Engineer: The target is a type III secretion system protein from Erwinia tracheiphila: MNAWRDVGRFISTLERKQRLLQNNIHKTKRKIDHIGSIITQQYEEFAGINQEIKRLTPSGVVNRHDLYQGIRRQGALLTHQQVIIQKITQLKQDQRVQEKKMQQYRVEMNLLDKRHHKMSDYLQKAYRLYLKQRANRIENDIQEMAVYVNKDY

The starting minibinder is: SSKSESKSDDEIDIEELIKRFKRLIKRAKRILKELKQLKKLSDDTNNKKIAKLFIEDVKQRIKRIKKWKKQIKEQKKKKKKKKK

Here is the predicted structure of the unmutated complex.
Amino acid sequence: MNAWRDVGRFISTLERKQRLLQNNIHKTKRKIDHIGSIITQQYEEFAGINQEIKRLTPSGVVNRHDLYQGIRRQGALLTHQQVIIQKITQLKQDQRVQEKKMQQYRVEMNLLDKRHHKMSDYLQKAYRLYLKQRANRIENDIQEMAVYVNKDY
Amino acid sequence: SSKSESKSDDEIDIEELIKRFKRLIKRAKRILKELKQLKKLSDDTNNKKIAKLFIEDVKQRIKRIKKWKKQIKEQKKKKKKKKK
């Protein structure tokens, strides 16, 4: 009787750990997806700068004033694009940290699932054996009663 | 004024423009290196494709800046011929 309670408590502990780990997996996945959406936004900003440069780039013969203006615009836009690249690089590094954490959670979840399965299987088999032994005990009691009844007869 | 290597205001301005074009090309080449590294870091196909497109865009920008630099160098040569 106490052994059955200890196994039940252990299964309940495993189930609680599985729920906590599932929540951590869910949170980490949301964080990875959020970082990915920010990266997409940064690439879109980079592309917008490229399109602006194409629109503003003069062709043909240019005077020096237009060349100085072109240099200033190209310099400012390159600085902005460099900042965007640095942001994307950092975001990629942050995302890799979360992906490693996710992999660690999934390995831990697999181990918990295996332990839960073993304990649940043990309980199921032990309960079936208990029912079989109880049924045999009832059958023996009935046969003993039948012997007494026939004796009096 | 110095007795040697005196330059007119126009020649100093042209040399400054050439220096600025050289600096701009160097900065664009650094961005190109950073984009290639970002492409290498990207695991998914969509981000690699986007980085490849941006690499091509920056390469074309470098070509355009080099063309402007060449045009101003040619203008410098023509002005020196006229003064002789």
């Amino acid at each position: 009787m106490n052994a059955w309670r200890d196994v039940g408590r252990f299964i309940s502990t495993l189930e609680r750990k599985q729920r906590l780990l599932q929540n951590n997996i869910h949170k980490t996945k949301r964080k990875i997806d959020h970082i990915g959406s920010i990266i997409t936004q940064q690439y879109e900003e980079f592309a917008g700068i490229n399109q602006e440069i194409k629109r503003l780039t003069p062709s043909g013969v240019v005077n020096r004033h237009d060349l100085y203006q072109g240099i200033r615009r190209q310099g400012a836009l390159l600085t902005h694009q460099q900042v965007i690249i640095q942001k994307i690089t950092q975001l990629k590094q942050d995302q890799r940290v979360q992906e490693k954490k996710m992999q660690q959670y999934r390995v831990e979840m697999n181990l918990l699932d295996k332990r839960h399965h073993k304990m649940s299987d043990y309980l199921q088999k032990a309960y079936r054996l208990y029912l079989k032994q109880r049924a045999n005990r009832i059958e023996n009691d009935i046969q003993e009663m039948a012997v007494y009844v026939n004796k009096d007869y | 004024s110095s007795k040697s290597e005196s330059k007119s205001d126009d020649e100093i301005d042209i040399e400054e423009l050439i220096k600025r074009f050289k600096r701009l090309i160097k900065r664009a080449k650094r961005i190109l290196k950073e984009l290639k590294q970002l492409k290498k870091l990207s695991d998914d196909t969509n981000n690699k494709k986007i980085a490849k497109l941006f690499i091509e865009d920056v390469k074309q920008r470098i070509k355009r800046i080099k063309k402007w630099k060449k045009q101003i160098k040619e203008q410098k040569k023509k002005k020196k011929k006229k003064k002789k």

Analyst: All structures and outcomes here are computed predictions, not measurements.

Engineer: The first round gives the binder arginine in place of Glu34, which grazes target Gln82 and Ile85, and glutamate in place of Arg64, which rests on target Thr57. Would this variant bind less well than the start?

Analyst: No, it is predicted to bind better, and becomes the baseline. Arg34 settles against target Ile85, while Glu64 hardly reaches Thr57. Neither mutation can be credited alone.

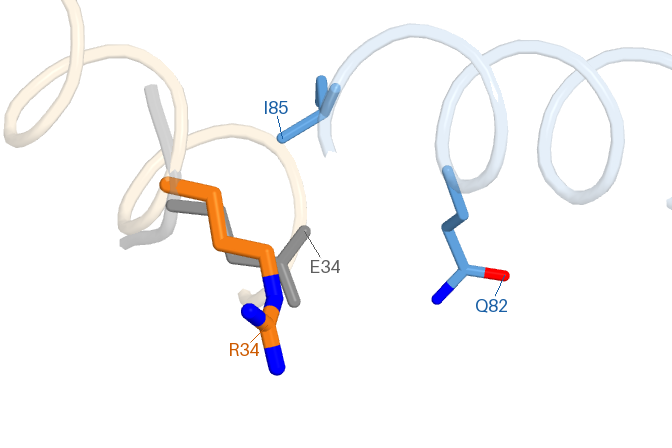
Arginine (orange) in place of Glu34 (gray), with target Gln82 and Ile85 in blue. The close-ups each come from a single predicted structure, whose polar contacts are dashed; a bond that most other predictions lack is treated as absent in the text.

Engineer: Suppose we introduce leucine in place of Phe21, which touches target Leu67 and Ile71, and isoleucine in place of Leu35, which touches target Phe46 and Ile85. What happens to binding?

Analyst: Little change is predicted, so the baseline stays. Leu21 keeps only Ile71 and Ile35 only Phe46, suggesting some slack in this hydrophobic packing.

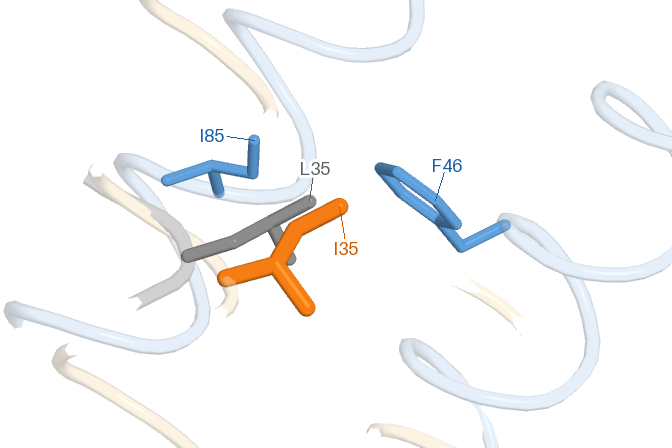
Isoleucine in place of Leu35, beside target Phe46 and Ile85.

Engineer: Binder Arg27 hydrogen-bonds to target Thr79 and the Gly75 backbone, Ser42 grazes target Lys92, and Asp43 has no steady partner. Are proline in place of Arg27, alanine in place of Ser42 and serine in place of Asp43 likely to strengthen binding?

Analyst: No, predicted binding is far weaker, with no reliable placement on the target. Proline cannot make those bonds and may disrupt the helix, though the loop mutations could contribute.

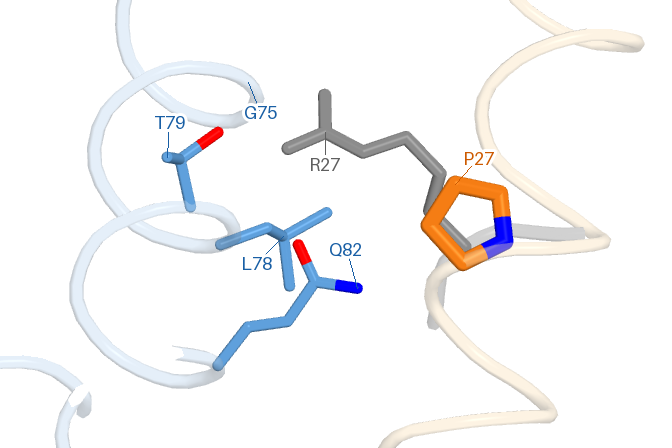
Proline in place of Arg27, overlaid on the earlier pose near target Gly75 and Thr79.

Engineer: Binder Asp10 forms a salt bridge with target Arg64, Leu17 touches target Arg64 and Tyr68, and Arg61 meets target Ile53, Leu78 and Gln81. With tryptophan in place of Asp10, valine in place of Leu17 and isoleucine in place of Arg61, is the binder stronger or weaker?

Analyst: Much weaker in the prediction, which finds no dependable complex. Losing the salt bridge and the hydrogen bond to Gln81 together may be responsible.

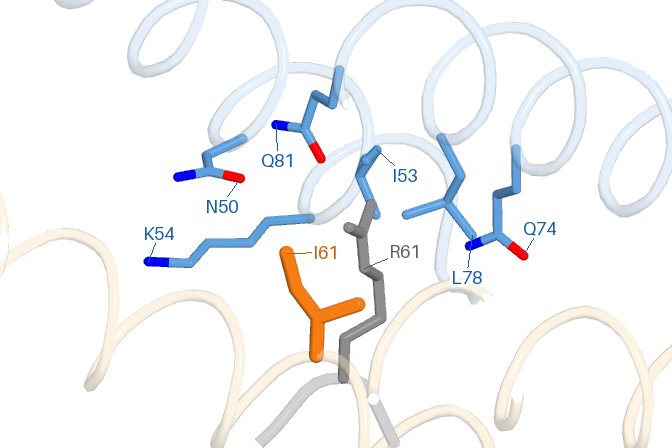
Isoleucine in place of Arg61, with target Ile53, Leu78 and Gln81.

Engineer: Is binding enhanced by valine in place of Ile31, which lies against target Leu78 and Ile85?

Analyst: No, predicted binding is essentially unaltered, and the baseline stands. Valine touches target Leu78 and Gln82, so a smaller branched side chain seems sufficient.

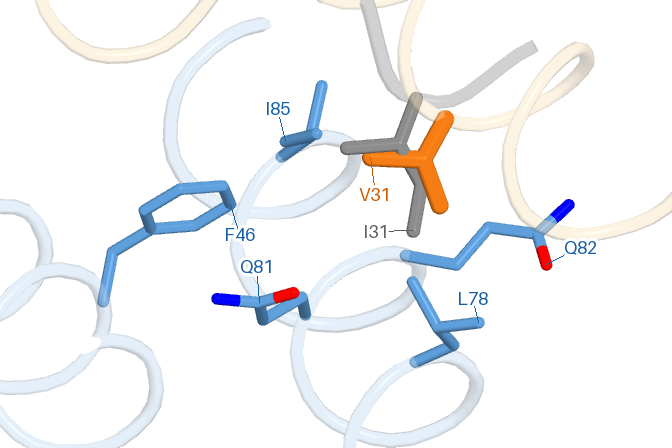
Valine in place of Ile31, near target Leu78, Gln82 and Ile85.

Engineer: Now valine in place of Ile31 comes with isoleucine in place of Leu17, still on target Arg64 and Tyr68, and tyrosine in place of Ile72, on target Leu67. Would that bind less well than the baseline?

Analyst: No, modelled binding improves, and all three carry forward. Ile17 meets target Leu67 and Tyr68, Tyr72 keeps Leu67, and Val31 nestles among target Phe46, Leu78, Gln81 and Gln82. Valine alone is neutral, so the gain probably needs at least one of the others.

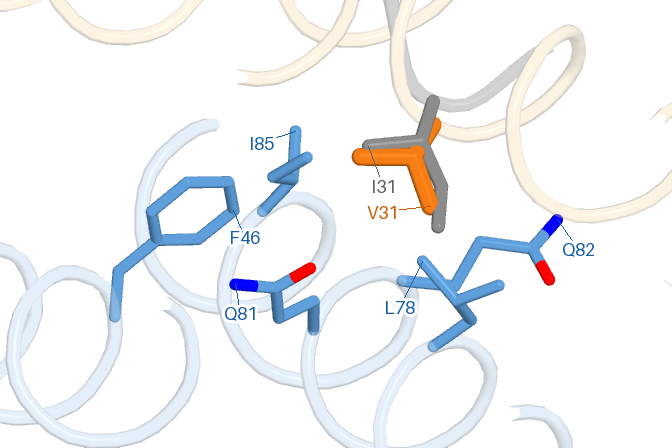
Valine in place of Ile31, among target Phe46, Leu78, Gln81 and Gln82.

Engineer: Suppose we put valine in place of Ala28, which faces target Leu78, and arginine in place of Leu35, on target Phe46 and Ile85. What happens?

Analyst: Binding is expected to weaken greatly. The binder docks differently, with Val28 on target Gln82 and Ile85 and Arg35 on target Thr89. Added bulk and charge may not fit the original hydrophobic site.

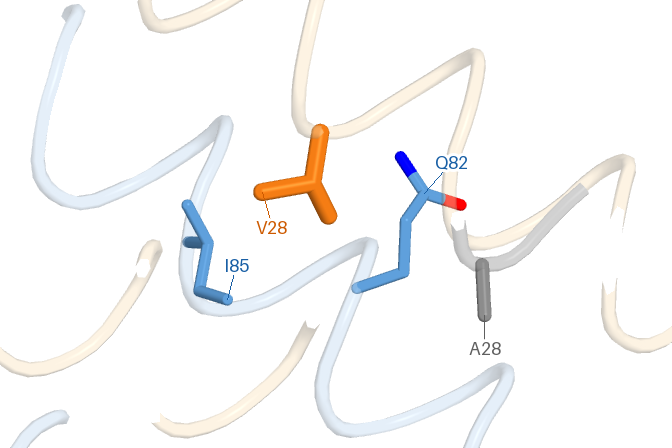
Valine in place of Ala28, with the old binder overlaid on the new pose near target Gln82 and Ile85.

Engineer: Binder Arg34 touches target Gln82, Ile85 and Gln86, while Ser42 skims target Tyr43, Lys92 and Arg96. Are proline in place of Arg34 and glutamine in place of Ser42 likely to strengthen binding?

Analyst: No, the pair is predicted to be neutral and is not kept. Pro34 retains Ile85, and Gln42 hydrogen-bonds to Tyr43 and Lys92, possibly offsetting a cost of proline.

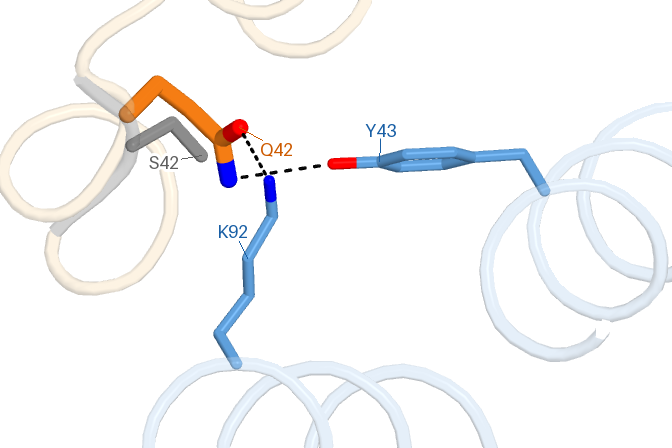
Glutamine in place of Ser42, beside target Tyr43 and Lys92.

Engineer: With asparagine in place of Asp10, now only brushing target Arg64, and valine in place of Ala28, against target Leu78, would you call the binder stronger or weaker?

Analyst: Far weaker, by prediction. Asn10 has no steady partner. Val28 still meets Leu78, but binder Arg27, Arg30 and Val31 lose contacts. Both rounds containing Val28 fare badly, suggesting crowding, although neither isolates it.

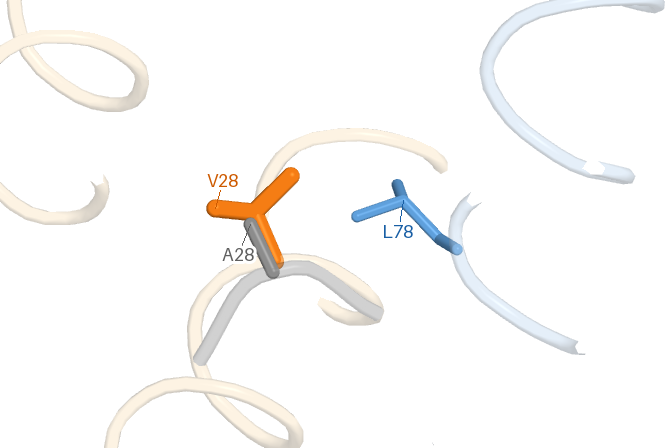
Valine in place of Ala28, beside target Leu78.

Engineer: Is binding enhanced by isoleucine in place of Trp68, which rests on target Pro58?

Analyst: No, computed binding is much the same, and tryptophan stays. Isoleucine merely grazes target Thr57, so the large ring appears dispensable.

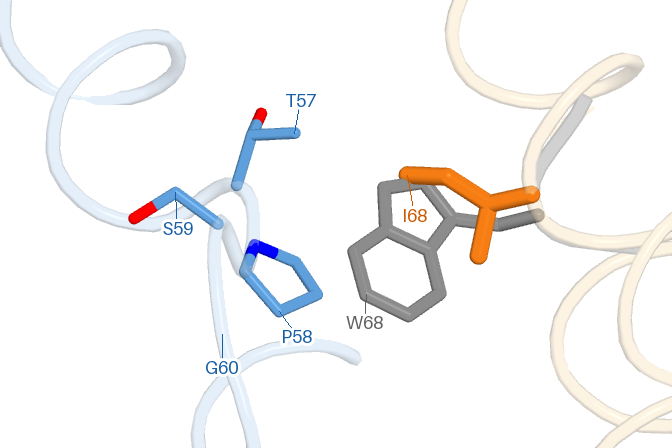
Isoleucine in place of Trp68, near target Thr57 and Pro58.

Engineer: Would asparagine in place of Arg61, which now leans on target Ile53, bind less well than the baseline?

Analyst: No, it is predicted to bind better and becomes the baseline. Asn61 keeps Ile53 and hydrogen-bonds to the backbone of target Asn50. Elsewhere, binder Phe21 and Leu24 regain target Leu67 and Ile71, respectively. A short polar side chain may let the helices seat more snugly.

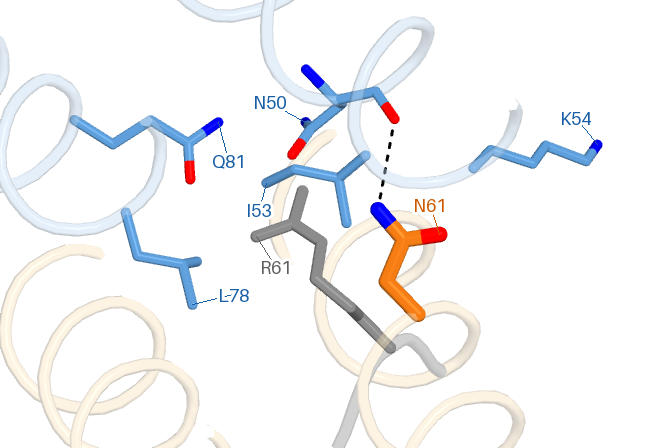
Asparagine in place of Arg61, with target Asn50 and Ile53.

Engineer: Binder Leu24 touches target Ile71, Gln74 and Leu78, Arg27 bonds to target Gly75 and Thr79, and Leu38 sits among target Tyr43, Ile85, Ile88, Thr89 and Lys92. What happens with methionine in place of Leu24, leucine in place of Arg27 and glutamine in place of Leu38?

Analyst: Predicted binding falls sharply, and no trustworthy arrangement emerges. Removing hydrogen bonds while placing a polar group in a largely hydrophobic patch is a plausible cause, but the effects cannot be separated.

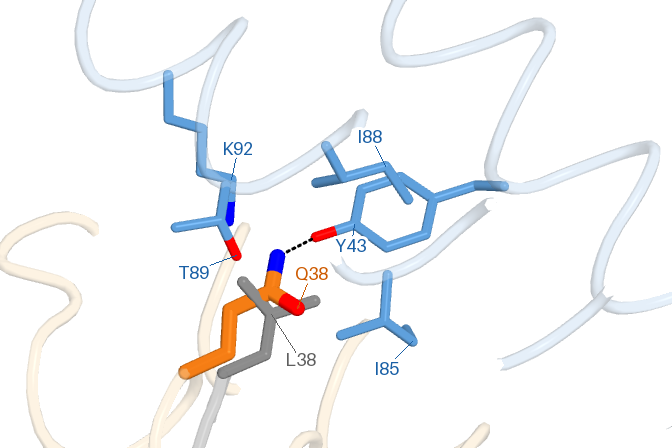
Glutamine in place of Leu38, with target Tyr43, Ile85 and Ile88.

Engineer: Take isoleucine in place of Phe21, on target Leu67 and Ile71, glutamine in place of Arg27, bonded to target Gly75 and Thr79, and leucine in place of Gln75, on target Val61. Is stronger binding likely?

Analyst: No, the prediction is neutral, so the baseline holds. Ile21 scarcely reaches Ile71, and Leu75 keeps Val61. Gln27 preserves the hydrogen bonds, suggesting that they matter more than arginine's charge.

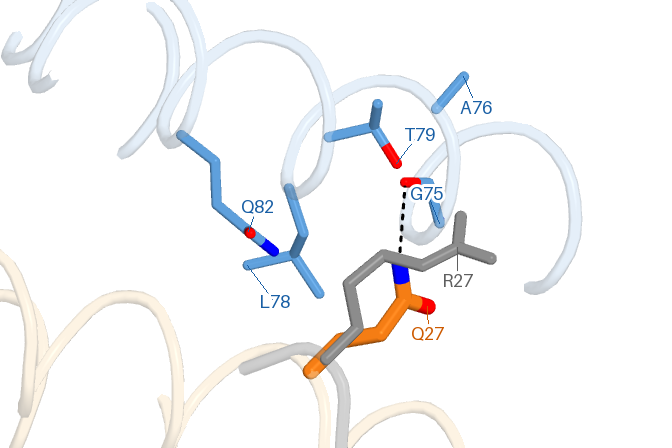
Glutamine in place of Arg27, near target Gly75, Leu78 and Thr79.

Engineer: With arginine back in place of binder Glu64, which grazes target Thr57, is the result stronger or weaker?

Analyst: Neither; predicted binding is comparable, and glutamate stays. The arginine lies against target Lys54, where packing and charge repulsion may cancel.

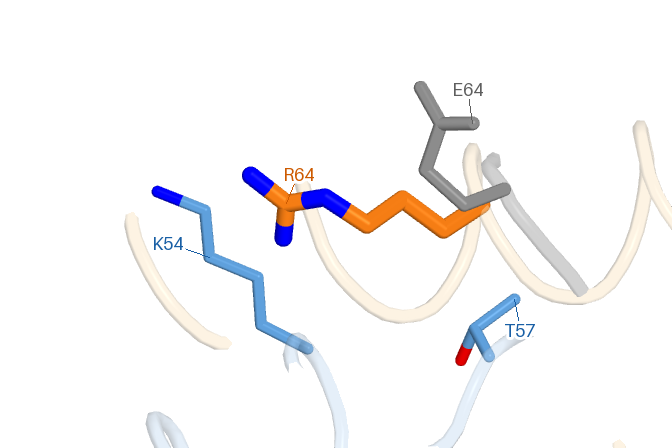
Arginine in place of Glu64, near target Lys54 and Thr57.

Engineer: Is binding enhanced by aspartate in place of Asn47, which lightly touches target Tyr43 and Lys92?

Analyst: No, it is essentially unaltered in the model, and asparagine remains. Asp47 forms a salt bridge with Lys92, but binder Ser42 loses its hydrogen bond to that lysine, perhaps an even trade.

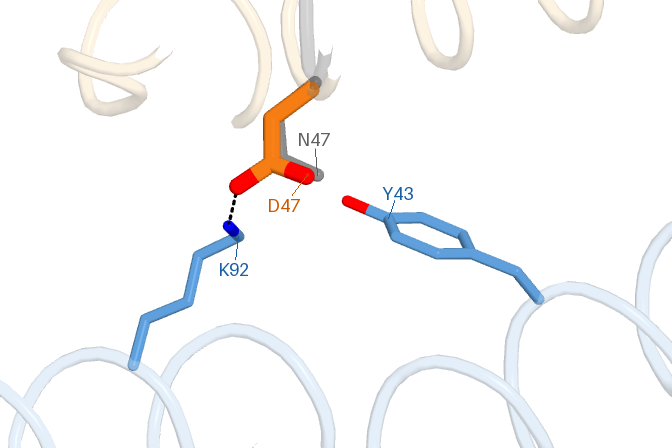
Aspartate in place of Asn47, beside target Tyr43 and Lys92.

Engineer: Consider isoleucine in place of Arg20, on target Tyr68 and Ile71, valine in place of Leu35, on target Phe46 and Ile85, and leucine in place of Gln75, on target Val61. Would that bind less well?

Analyst: No, it is expected to bind about as well, leaving the baseline unchanged. Ile20 and Val35 keep those partners, while Leu75 only skims Val61. Nonpolar contact seems enough at positions 20 and 35.

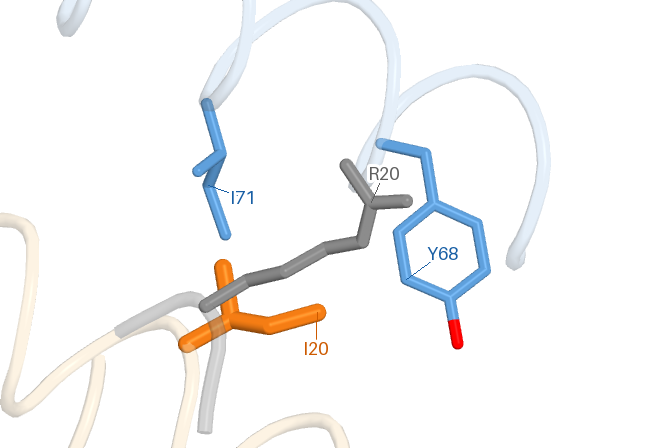
Isoleucine in place of Arg20, with target Tyr68 and Ile71.

Engineer: Suppose serine goes in place of Ala28, against target Leu78. What happens to binding?

Analyst: It is predicted to weaken. Ser28 still touches Leu78, but binder Arg27 loses that contact, and Asn61 loses its bond to target Asn50. Together with the valine rounds, this suggests a site for something both small and nonpolar.

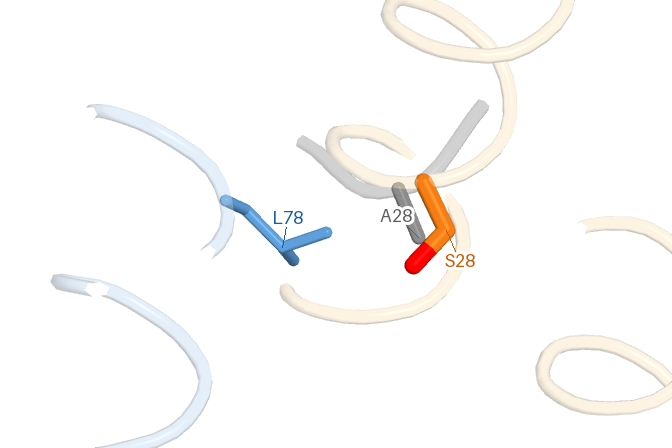
Serine in place of Ala28, beside target Leu78.

Engineer: Which design is best overall?

Analyst: The one carrying Ile17, Val31, Arg34, Asn61, Glu64 and Tyr72. It is predicted to bind far better than the start, with a confidently modelled interface: SSKSESKSDDEIDIEEIIKRFKRLIKRAKRVLKRLKQLKKLSDDTNNKKIAKLFIEDVKQNIKEIKKWKKQYKEQKKKKKKKKK

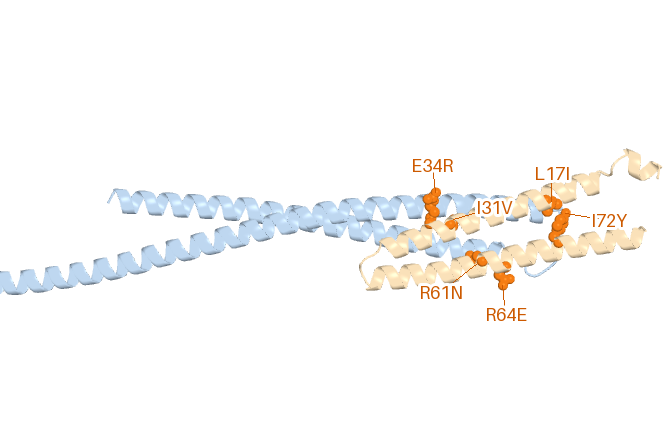
The whole final complex, with the target pale blue, the binder pale orange and side chains that differ from the start as orange spheres.

Engineer: What does this target want from a binder?

Analyst: The predictions favor a hydrophobic stripe along the binder's second helix. Ile17, Phe21 and Leu24 cover the patch around target Leu67, Tyr68 and Ile71. Ala28 and Val31 meet target Leu78, while Leu35 and Leu38, with Phe54 from the third helix, cover target Tyr43, Phe46 and Ile85.

They also favor a hydrogen-bond donor at binder position 27, arginine or glutamine, for target Gly75 and Thr79, and asparagine at 61 for the target's Asn50 backbone. Binder positions 20, 21, 35 and 68 accept alternative hydrophobic side chains, and an added salt bridge need not help.

The predictions argue against a larger or polar residue at 28. Proline or leucine at 27, arginine at 35, glutamine at 38 and isoleucine at 61 also look risky, though each appears only alongside other mutations.